The target is an N-acetyltransferase from Phyllobacteriaceae, or possibly one domain of it: MKLRPATAEDARLLFDWRNEPLTRAMSVSTEPVTWEAHLQWLSARLARPEPGLYICEDNGSARGMVRIDDDQISYSIDLNFRGKGAATRMLMLARHHFGPKRARIKRSNEASAKAAMKAGHTVEYIKD

The starting design is a 75-residue minibinder: SEEARREIEEAARRFVRGELRKLREEKGPGLSEEEIVRYTFRPFLIWLRMLGLLPPSLSDEEYEEILRRAIRRAR

Modelled complex:
């Protein structure tokens, strides 16, 4: 399992993950995005000197994403790979590369909060 | 090719429509064309790459001119 910087070629993958209904429900922002809005966000993000956007790969396959905004971490796991300690392992890898971060997690999302704490990140609970 | 240029021009118009809205919100109204180009040119090239329109059919100067024309139309 490794983290690599996201590129423009990841646009569809990131879009599909961002708009997956369970991922949206557990995210800070629950609104779906259009393809055009996604591409505009991604183009601006990747244009930064330090985009802070990473793809987590396992055996050459993309399994999730990590986003770093200063002291905050956001992440998602592909639906097909959830529940096998994948989130904890990915978040440990992120801690190794970027140090401990603050994760804003809905209180109802106990699995995400446990994974972040096990990986050594701080959890900031937010309203459902 | 002429078809590729037309596709890039259409993509530029869509890109600019969204970006000017965002820039107005972030930087306020009244940005000059030069300021808008400075903020948007690198994102514009990444936008074209994501659409599959960036392989070297045009120079950077030509891409910039296309972006400038789209900005003038949208303002």
């Amino acid at each position: 399992m490794k983290l690599r910087p996201a590129t423009a070629e990841d646009a569809r993958l990131l879009f599909d993950w961002r708009n997956e209904p369970l991922t949206r429900a557990m995210s800070v922002s629950t609104e779906p995005v259009t393809w055009e809005a996604h591409l505009q966000w991604l183009s601006a993000r990747l244009a930064r000197p330090e985009p802070g956007l990473y793809i987590c790969e396992d055996n050459g396959s993309a399994r999730g994403m990590v986003r770093i905004d200063d002291d905050q971490i956001s992440y998602s796991i592909d639906l097909n790979f959830r529940g096998k300690g994948a989130a904890t392992r990915m978040l440990m890898l992120a801690r190794h590369h970027f140090g401990p971060k603050r994760a804003r997690i809905k209180r109802s999302n106990e699995a995400s909060a446990k994974a972040a704490m096990k990986a050594g990140h701080t959890v900031e609970y937010i309203k459902d | 090719s002429e078809e590729a240029r037309r596709e890039i021009e259409e993509a530029a118009r869509r890109f600019v429509r969204g970006e000017l809205r965002k820039l107005r919100e972030e930087k306020g109204p009244g940005l000059s064309e030069e300021e808008i180009v400075r903020y948007t040119f690198r994102p514009f090239l990444i936008w074209l790459r994501m659409l599959g329109l960036l392989p070297p059919s045009l120079s950077d100067e030509e891409y910039e001119e296309i972006l400038r024309r789209a900005i003038r139309r949208a303002r």

The site is helical, comprising target residues A8 and A11 and a stretch from E36 to A47. From binder helix 1, R14 forms a salt bridge with target E36, while R42, P43, I46, W47 and M50 of helix 2 lie against the site. All structures and binding outcomes here come from computation, not measurement. Each step mutates the working design, the best so far, and is compared with it.

Is binding lost with P43A? No, it is predicted to improve. The proline in binder helix 2 touches target S43, A44 and A47, whereas alanine touches only S43. Alanine probably suits the helix better, since it restores a backbone NH, and its small size may allow a closer fit. P43A joins the working design.

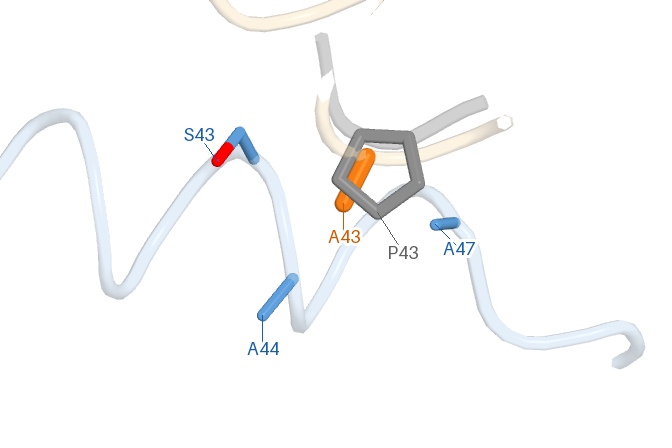
P43A beside target S43, A44 and A47, with the old side chain gray, the new one orange and target residues blue. The close-ups each come from a single predicted structure, whose polar contacts are dashed; the description keeps to bonds found in a majority of the models.

Is a colleague right to expect A43R/I46P to bind more poorly? Yes, predicted binding falls sharply, and no reliable placement of the binder emerges. Beforehand, binder A43 meets target S43, and I46 covers target S43, L46 and A47. Arginine may crowd the interface and proline may distort the helix, but their effects cannot be separated.

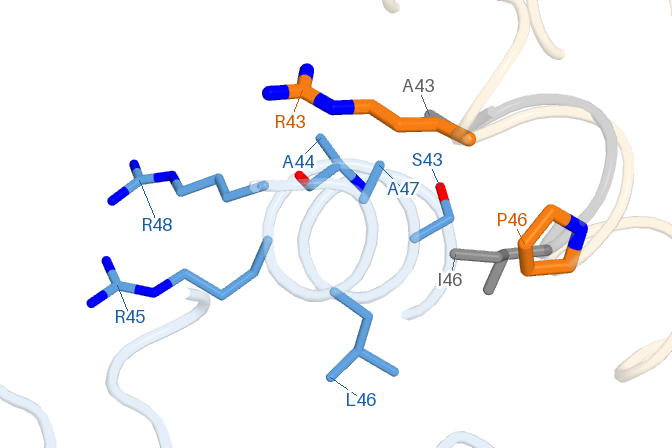
A43R/I46P overlaid on the earlier pose, with target residues S43 through R48.

Does R42W weaken the interaction? Yes, severely, according to the prediction. Binder R42 rests against target A47, and with tryptophan there the binding arrangement becomes uncertain. A broad, rigid ring may not fit where a flexible, charged side chain does.

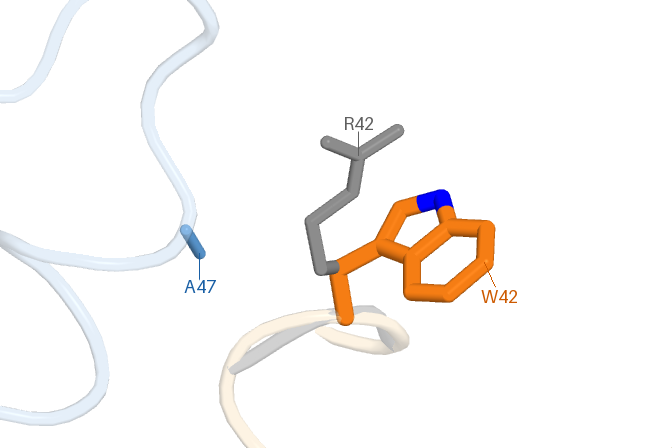
R42W overlaid on the earlier pose, beside target A47.

Would you say R14N/I46V raises binding? It doesn't; predicted binding drops steeply, leaving no dependable pose. Asparagine cannot reproduce binder R14's salt bridge with target E36, and valine offers less surface than isoleucine to target S43, L46 and A47. Either loss could matter.

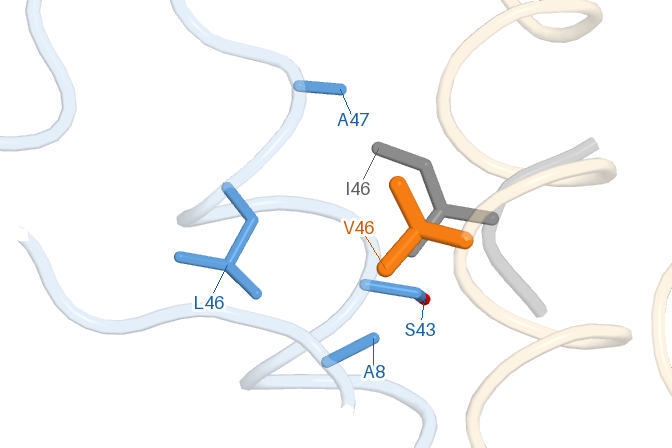
I46V with target A8, S43, L46 and A47.

True or false: with M50V, the binder no longer binds as well? True, it is predicted to bind less well. Binder M50 reaches target A8, A11, L39, L42 and S43, but valine keeps only A8 and L39. A backbone hydrogen bond from binder F15 to target Q40 also disappears. The branched side chain seems too short for this largely nonpolar patch.

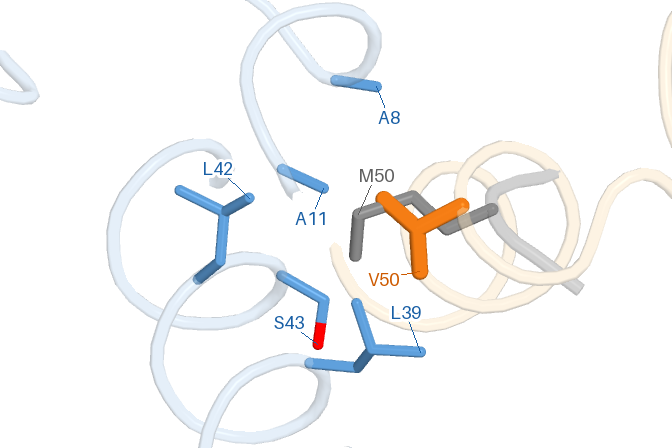
M50V with target A8, A11, L39, L42 and S43.

In which direction does A43M push binding? Downward, in the model. Methionine adds target A44 and A47 to alanine's contact with S43, yet binder F15 loses its backbone hydrogen bond to target Q40. Extra bulk here may wedge the helices apart, so touching more residues need not mean fitting better.

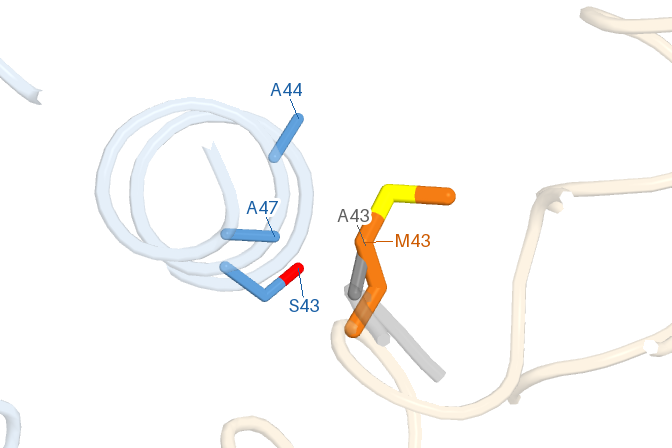
A43M with target S43, A44 and A47.

Is binding lost with W47F? No, the prediction is a gain. Phenylalanine in binder helix 2 keeps tryptophan's contacts with target E36, L39 and Q40, and binder R14 now nestles against target E36. The smaller ring may let its neighbors settle more comfortably. W47F is carried forward.

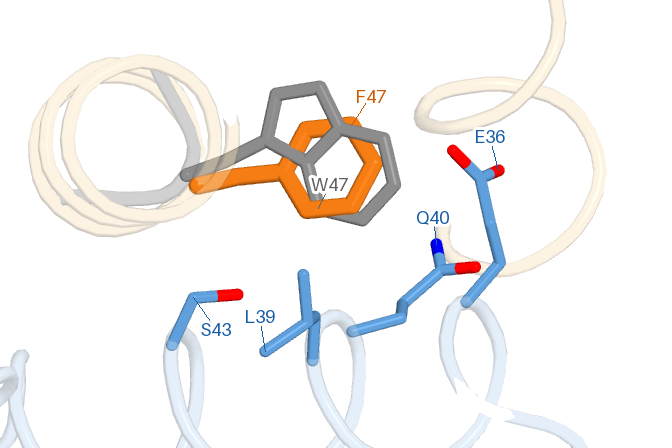
W47F with target E36, L39, Q40 and S43.

A colleague suspects that F15T/I46Y/M50V binds more poorly; do you agree? The prediction does, by a wide margin, and gives no trustworthy pose. Binder F15 had offered a backbone hydrogen bond to target Q40, while I46 and M50 covered the patch around target L39, L42 and L46. M50V is already unfavorable alone; a bulky tyrosine and the loss of F15's ring may compound it.

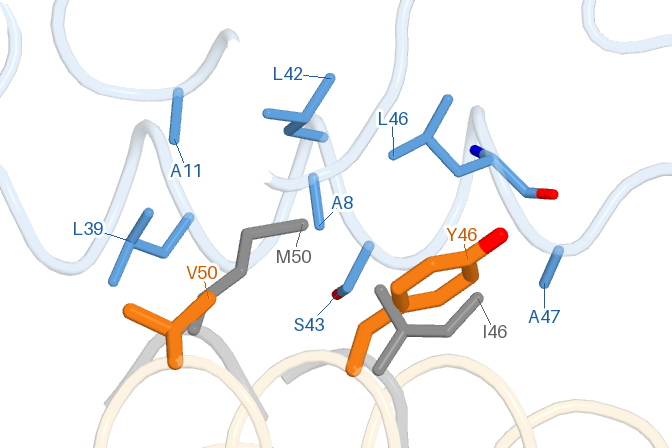
I46Y/M50V overlaid on the earlier pose, with target residues including A8, L39, L42 and L46.

Does G18N/E19Q weaken the interaction? No, the modelled interaction tightens. In binder helix 1, G18 only grazes target Q40, whereas asparagine rests against it. Binder Q19 keeps glutamate's hydrogen bond to Q40 and adds one to that residue's backbone, plausibly because an amide can donate as well as accept. Both mutations enter the working design, with their shares of the gain unresolved.

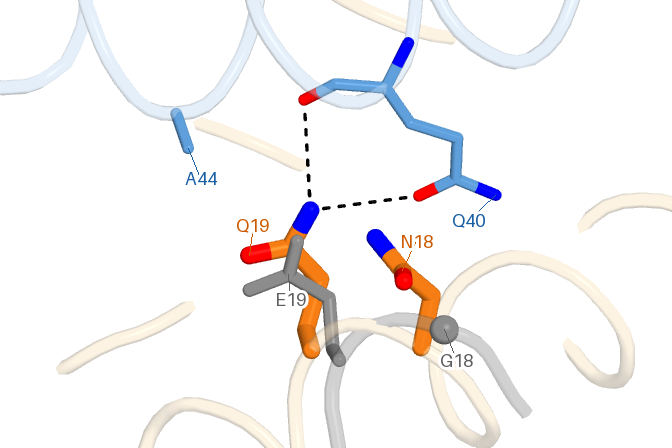
G18N/E19Q with target Q40 and A44.

Can R14M/F15L/R49D be expected to raise binding? No, it lowers predicted binding greatly, and the binder has no convincing placement. Methionine removes the charge that binder R14 pairs with target E36. Binder F15 only brushes target Q40 and S43, and R49 has no consistent contact, but replacing them could disturb the binder's own fold or charge balance.

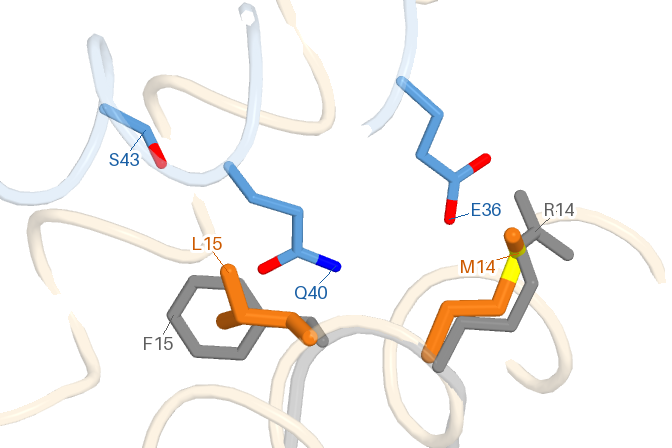
R14M/F15L overlaid on the earlier pose, with target E36, Q40 and S43.

True or false: N18A/F47V/M50Y binds less well than the working design? True, far less well in the prediction, with no reliable pose. Before the change, binder N18 touches target Q40, and F47 and M50 both meet target L39. Alanine and valine may leave gaps, while tyrosine may be too rigid for methionine's space.

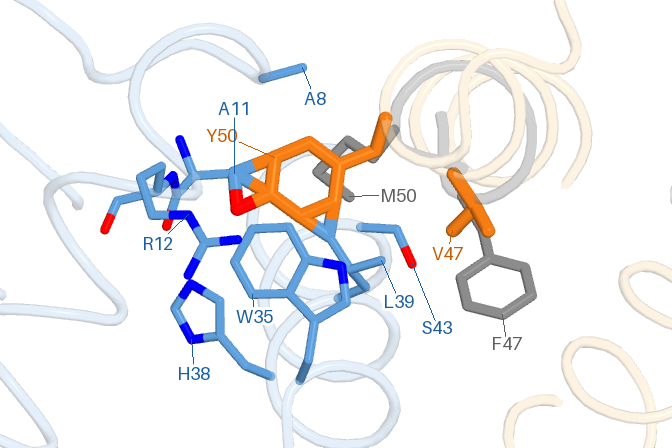
F47V/M50Y with target residues including A8, A11, L39 and S43.

Which way does R14G/R42I/I46L push binding? Far downward, as computed. Binder G14 keeps the backbone hydrogen bond to target Q40 but loses the packing and salt bridge with E36. Binder I42 and L46 retain their predecessors' partners, and R49 gains a salt bridge with target E9. The missing E36 pairing is a plausible cause, though glycine's flexibility or the other mutations could contribute.

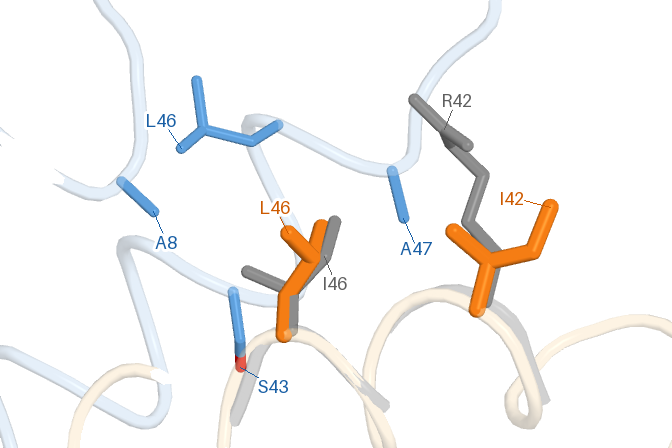
R42I/I46L with target A8, S43, L46 and A47.

Is binding lost with Q19E/F47W? Yes, predicted binding declines heavily when these earlier mutations are reversed. Binder E19 merely skims target Q40 and A44, without glutamine's hydrogen bonds, and R14's backbone bond to Q40 goes too. Tryptophan adds a contact with target S43 and binder F15 regains its backbone bond to Q40, but these apparently do not compensate.

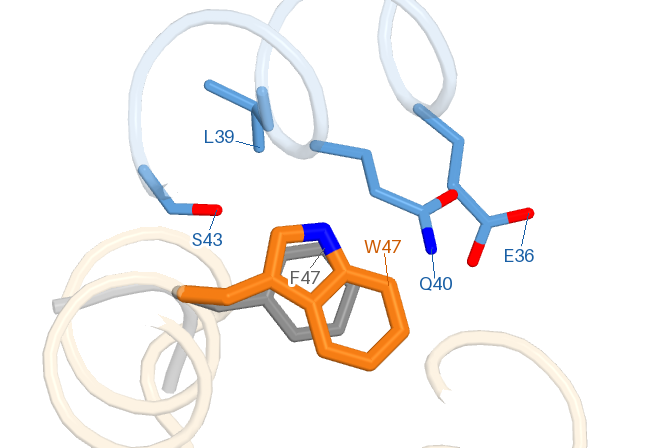
F47W with target E36, L39, Q40 and S43.

Is it true, as a colleague thinks, that A4E/E7R/N18G binds more poorly? No, it is predicted to bind more strongly. Positions 4 and 7 in binder helix 1 make no lasting target contact before or after, and glycine gives up most of asparagine's contact with target Q40. Meanwhile, binder F47 trades target E36 and Q40 for S43, and binder R49 reaches target A8. These contacts do not clearly explain the gain. All three mutations are kept.

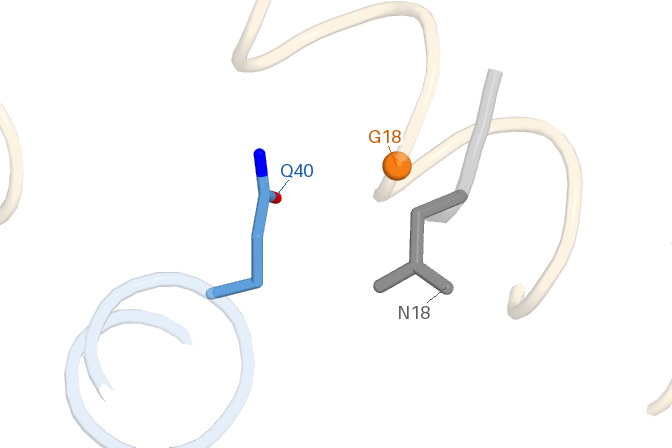
N18G beside target Q40.

Does T40V/A43L weaken the interaction? Yes, the model weakens it greatly. Binder position 40 has no steady target partner either way, while L43 spreads from target S43 onto A44 and A47. Among other shifts, binder Q19 loses its bond to the backbone of target Q40, and F47 leaves target S43. Crowding at 43 would agree with A43M, although T40V may also contribute.

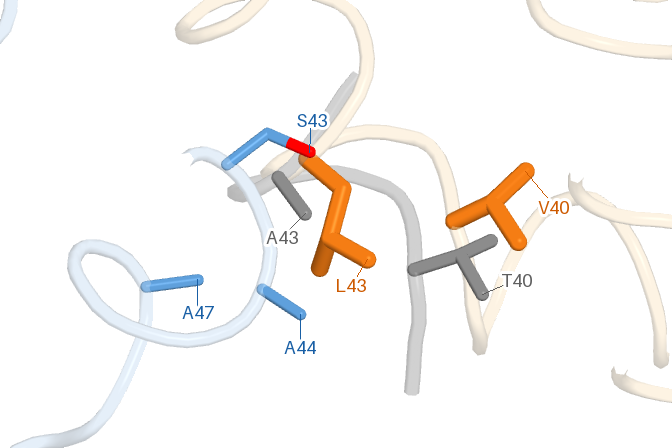
T40V/A43L with target S43, A44 and A47.

Would you say A43V/R49V raises binding? It doesn't; computed binding is much lower. Binder V43 adds a contact with target A44, while V49 hardly reaches target A8, where arginine had rested. Again binder Q19 loses the backbone of target Q40 and F47 loses target S43. Even valine may be too large at 43, though the change at 49 clouds that inference.

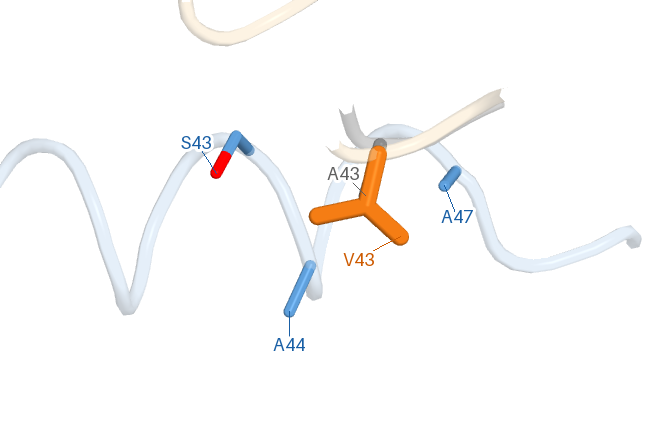
A43V with target S43, A44 and A47.

True or false: with F47I, the binder no longer holds the target as well? False; it is predicted to bind about equally. Isoleucine keeps phenylalanine's contacts with target L39 and S43, and binder F15 regains its backbone bond to target Q40. Nonpolar bulk appears sufficient here without an aromatic ring. With no clear gain, the working design retains F47.

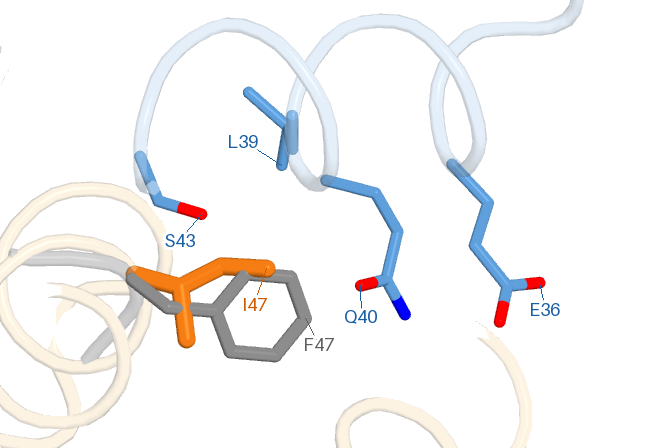
F47I with target E36, L39, Q40 and S43.

In which direction does Q19V move binding? Downward, by prediction. Binder Q19 hydrogen-bonds to both the side chain and backbone of target Q40, whereas valine makes no stable contact. Binder R14 gains packing against target E36 and F47 shifts from target S43 to Q40, but neither seems to replace those polar bonds.

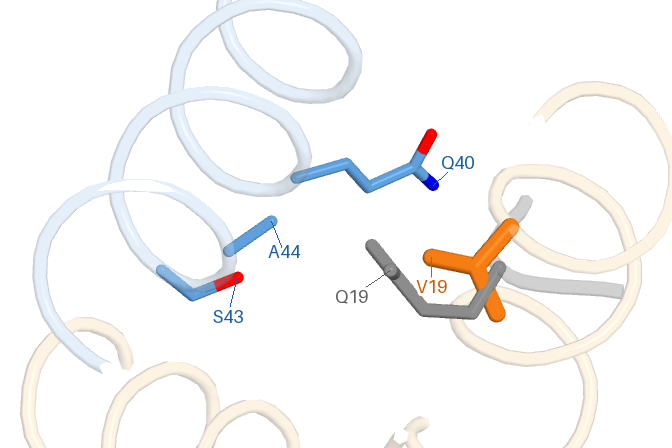
Q19V with target Q40, S43 and A44.

Is binding lost with F47V/R49W/M50L? Yes, the predicted loss is large, and no credible pose remains. These helix 2 positions had together covered target A8, A11, L39, L42 and S43. A smaller residue at 47, a bulky ring at 49 and a branched chain at 50 may spoil that fit, but none can be singled out.

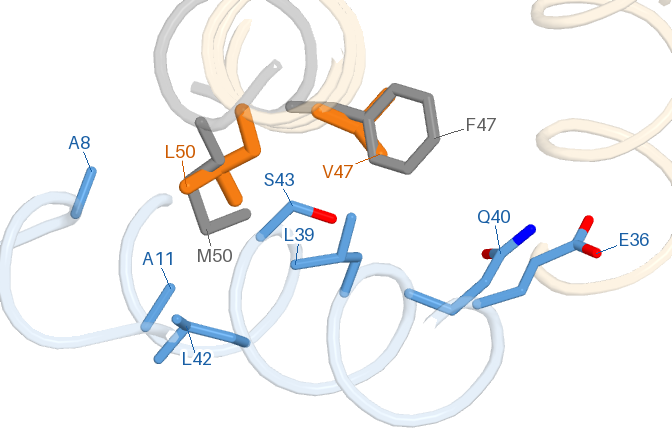
F47V/M50L with target residues including A8, A11, L39, L42 and S43.

The best design overall carries A4E/E7R/E19Q/P43A/W47F and is predicted to bind far better than the start, with a confidently modelled interface. Its sequence is: SEEERRRIEEAARRFVRGQLRKLREEKGPGLSEEEIVRYTFRAFLIFLRMLGLLPPSLSDEEYEEILRRAIRRAR

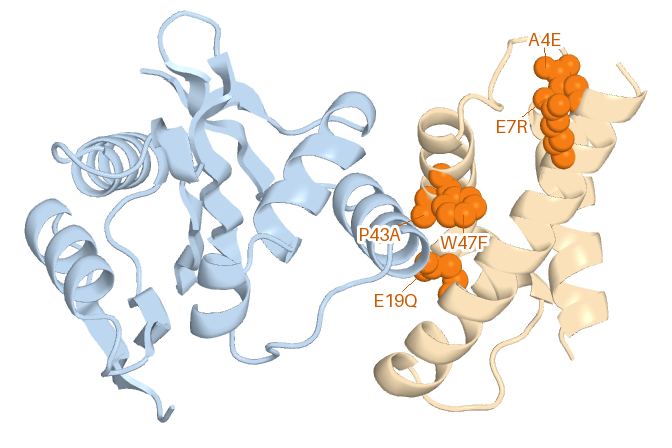
The final complex, with the target pale blue, the binder pale orange and side chains that differ from the start as orange spheres.

For this target, the predictions favor a close-fitting, mostly nonpolar face on binder helix 2. Position 43 does best as a small alanine opposite target S43. Position 47 suits phenylalanine or isoleucine against target L39, which binder L51 also touches, and position 50 favors a long, flexible methionine reaching target A8, A11, L39 and L42. Binder I46 covers target L46 and A47 and is worth retaining, although it is never changed alone. At the edges, binder R42 and R49 rest on target A47 and A8, respectively.

On helix 1, the predictions favor polar partners: glutamine at 19 for hydrogen bonds to target Q40 and, less certainly because it changes only alongside other residues, arginine at 14 for target E36. They disfavor proline or added bulk at binder position 43, tryptophan at 42 or 47, and valine at 19 or 50.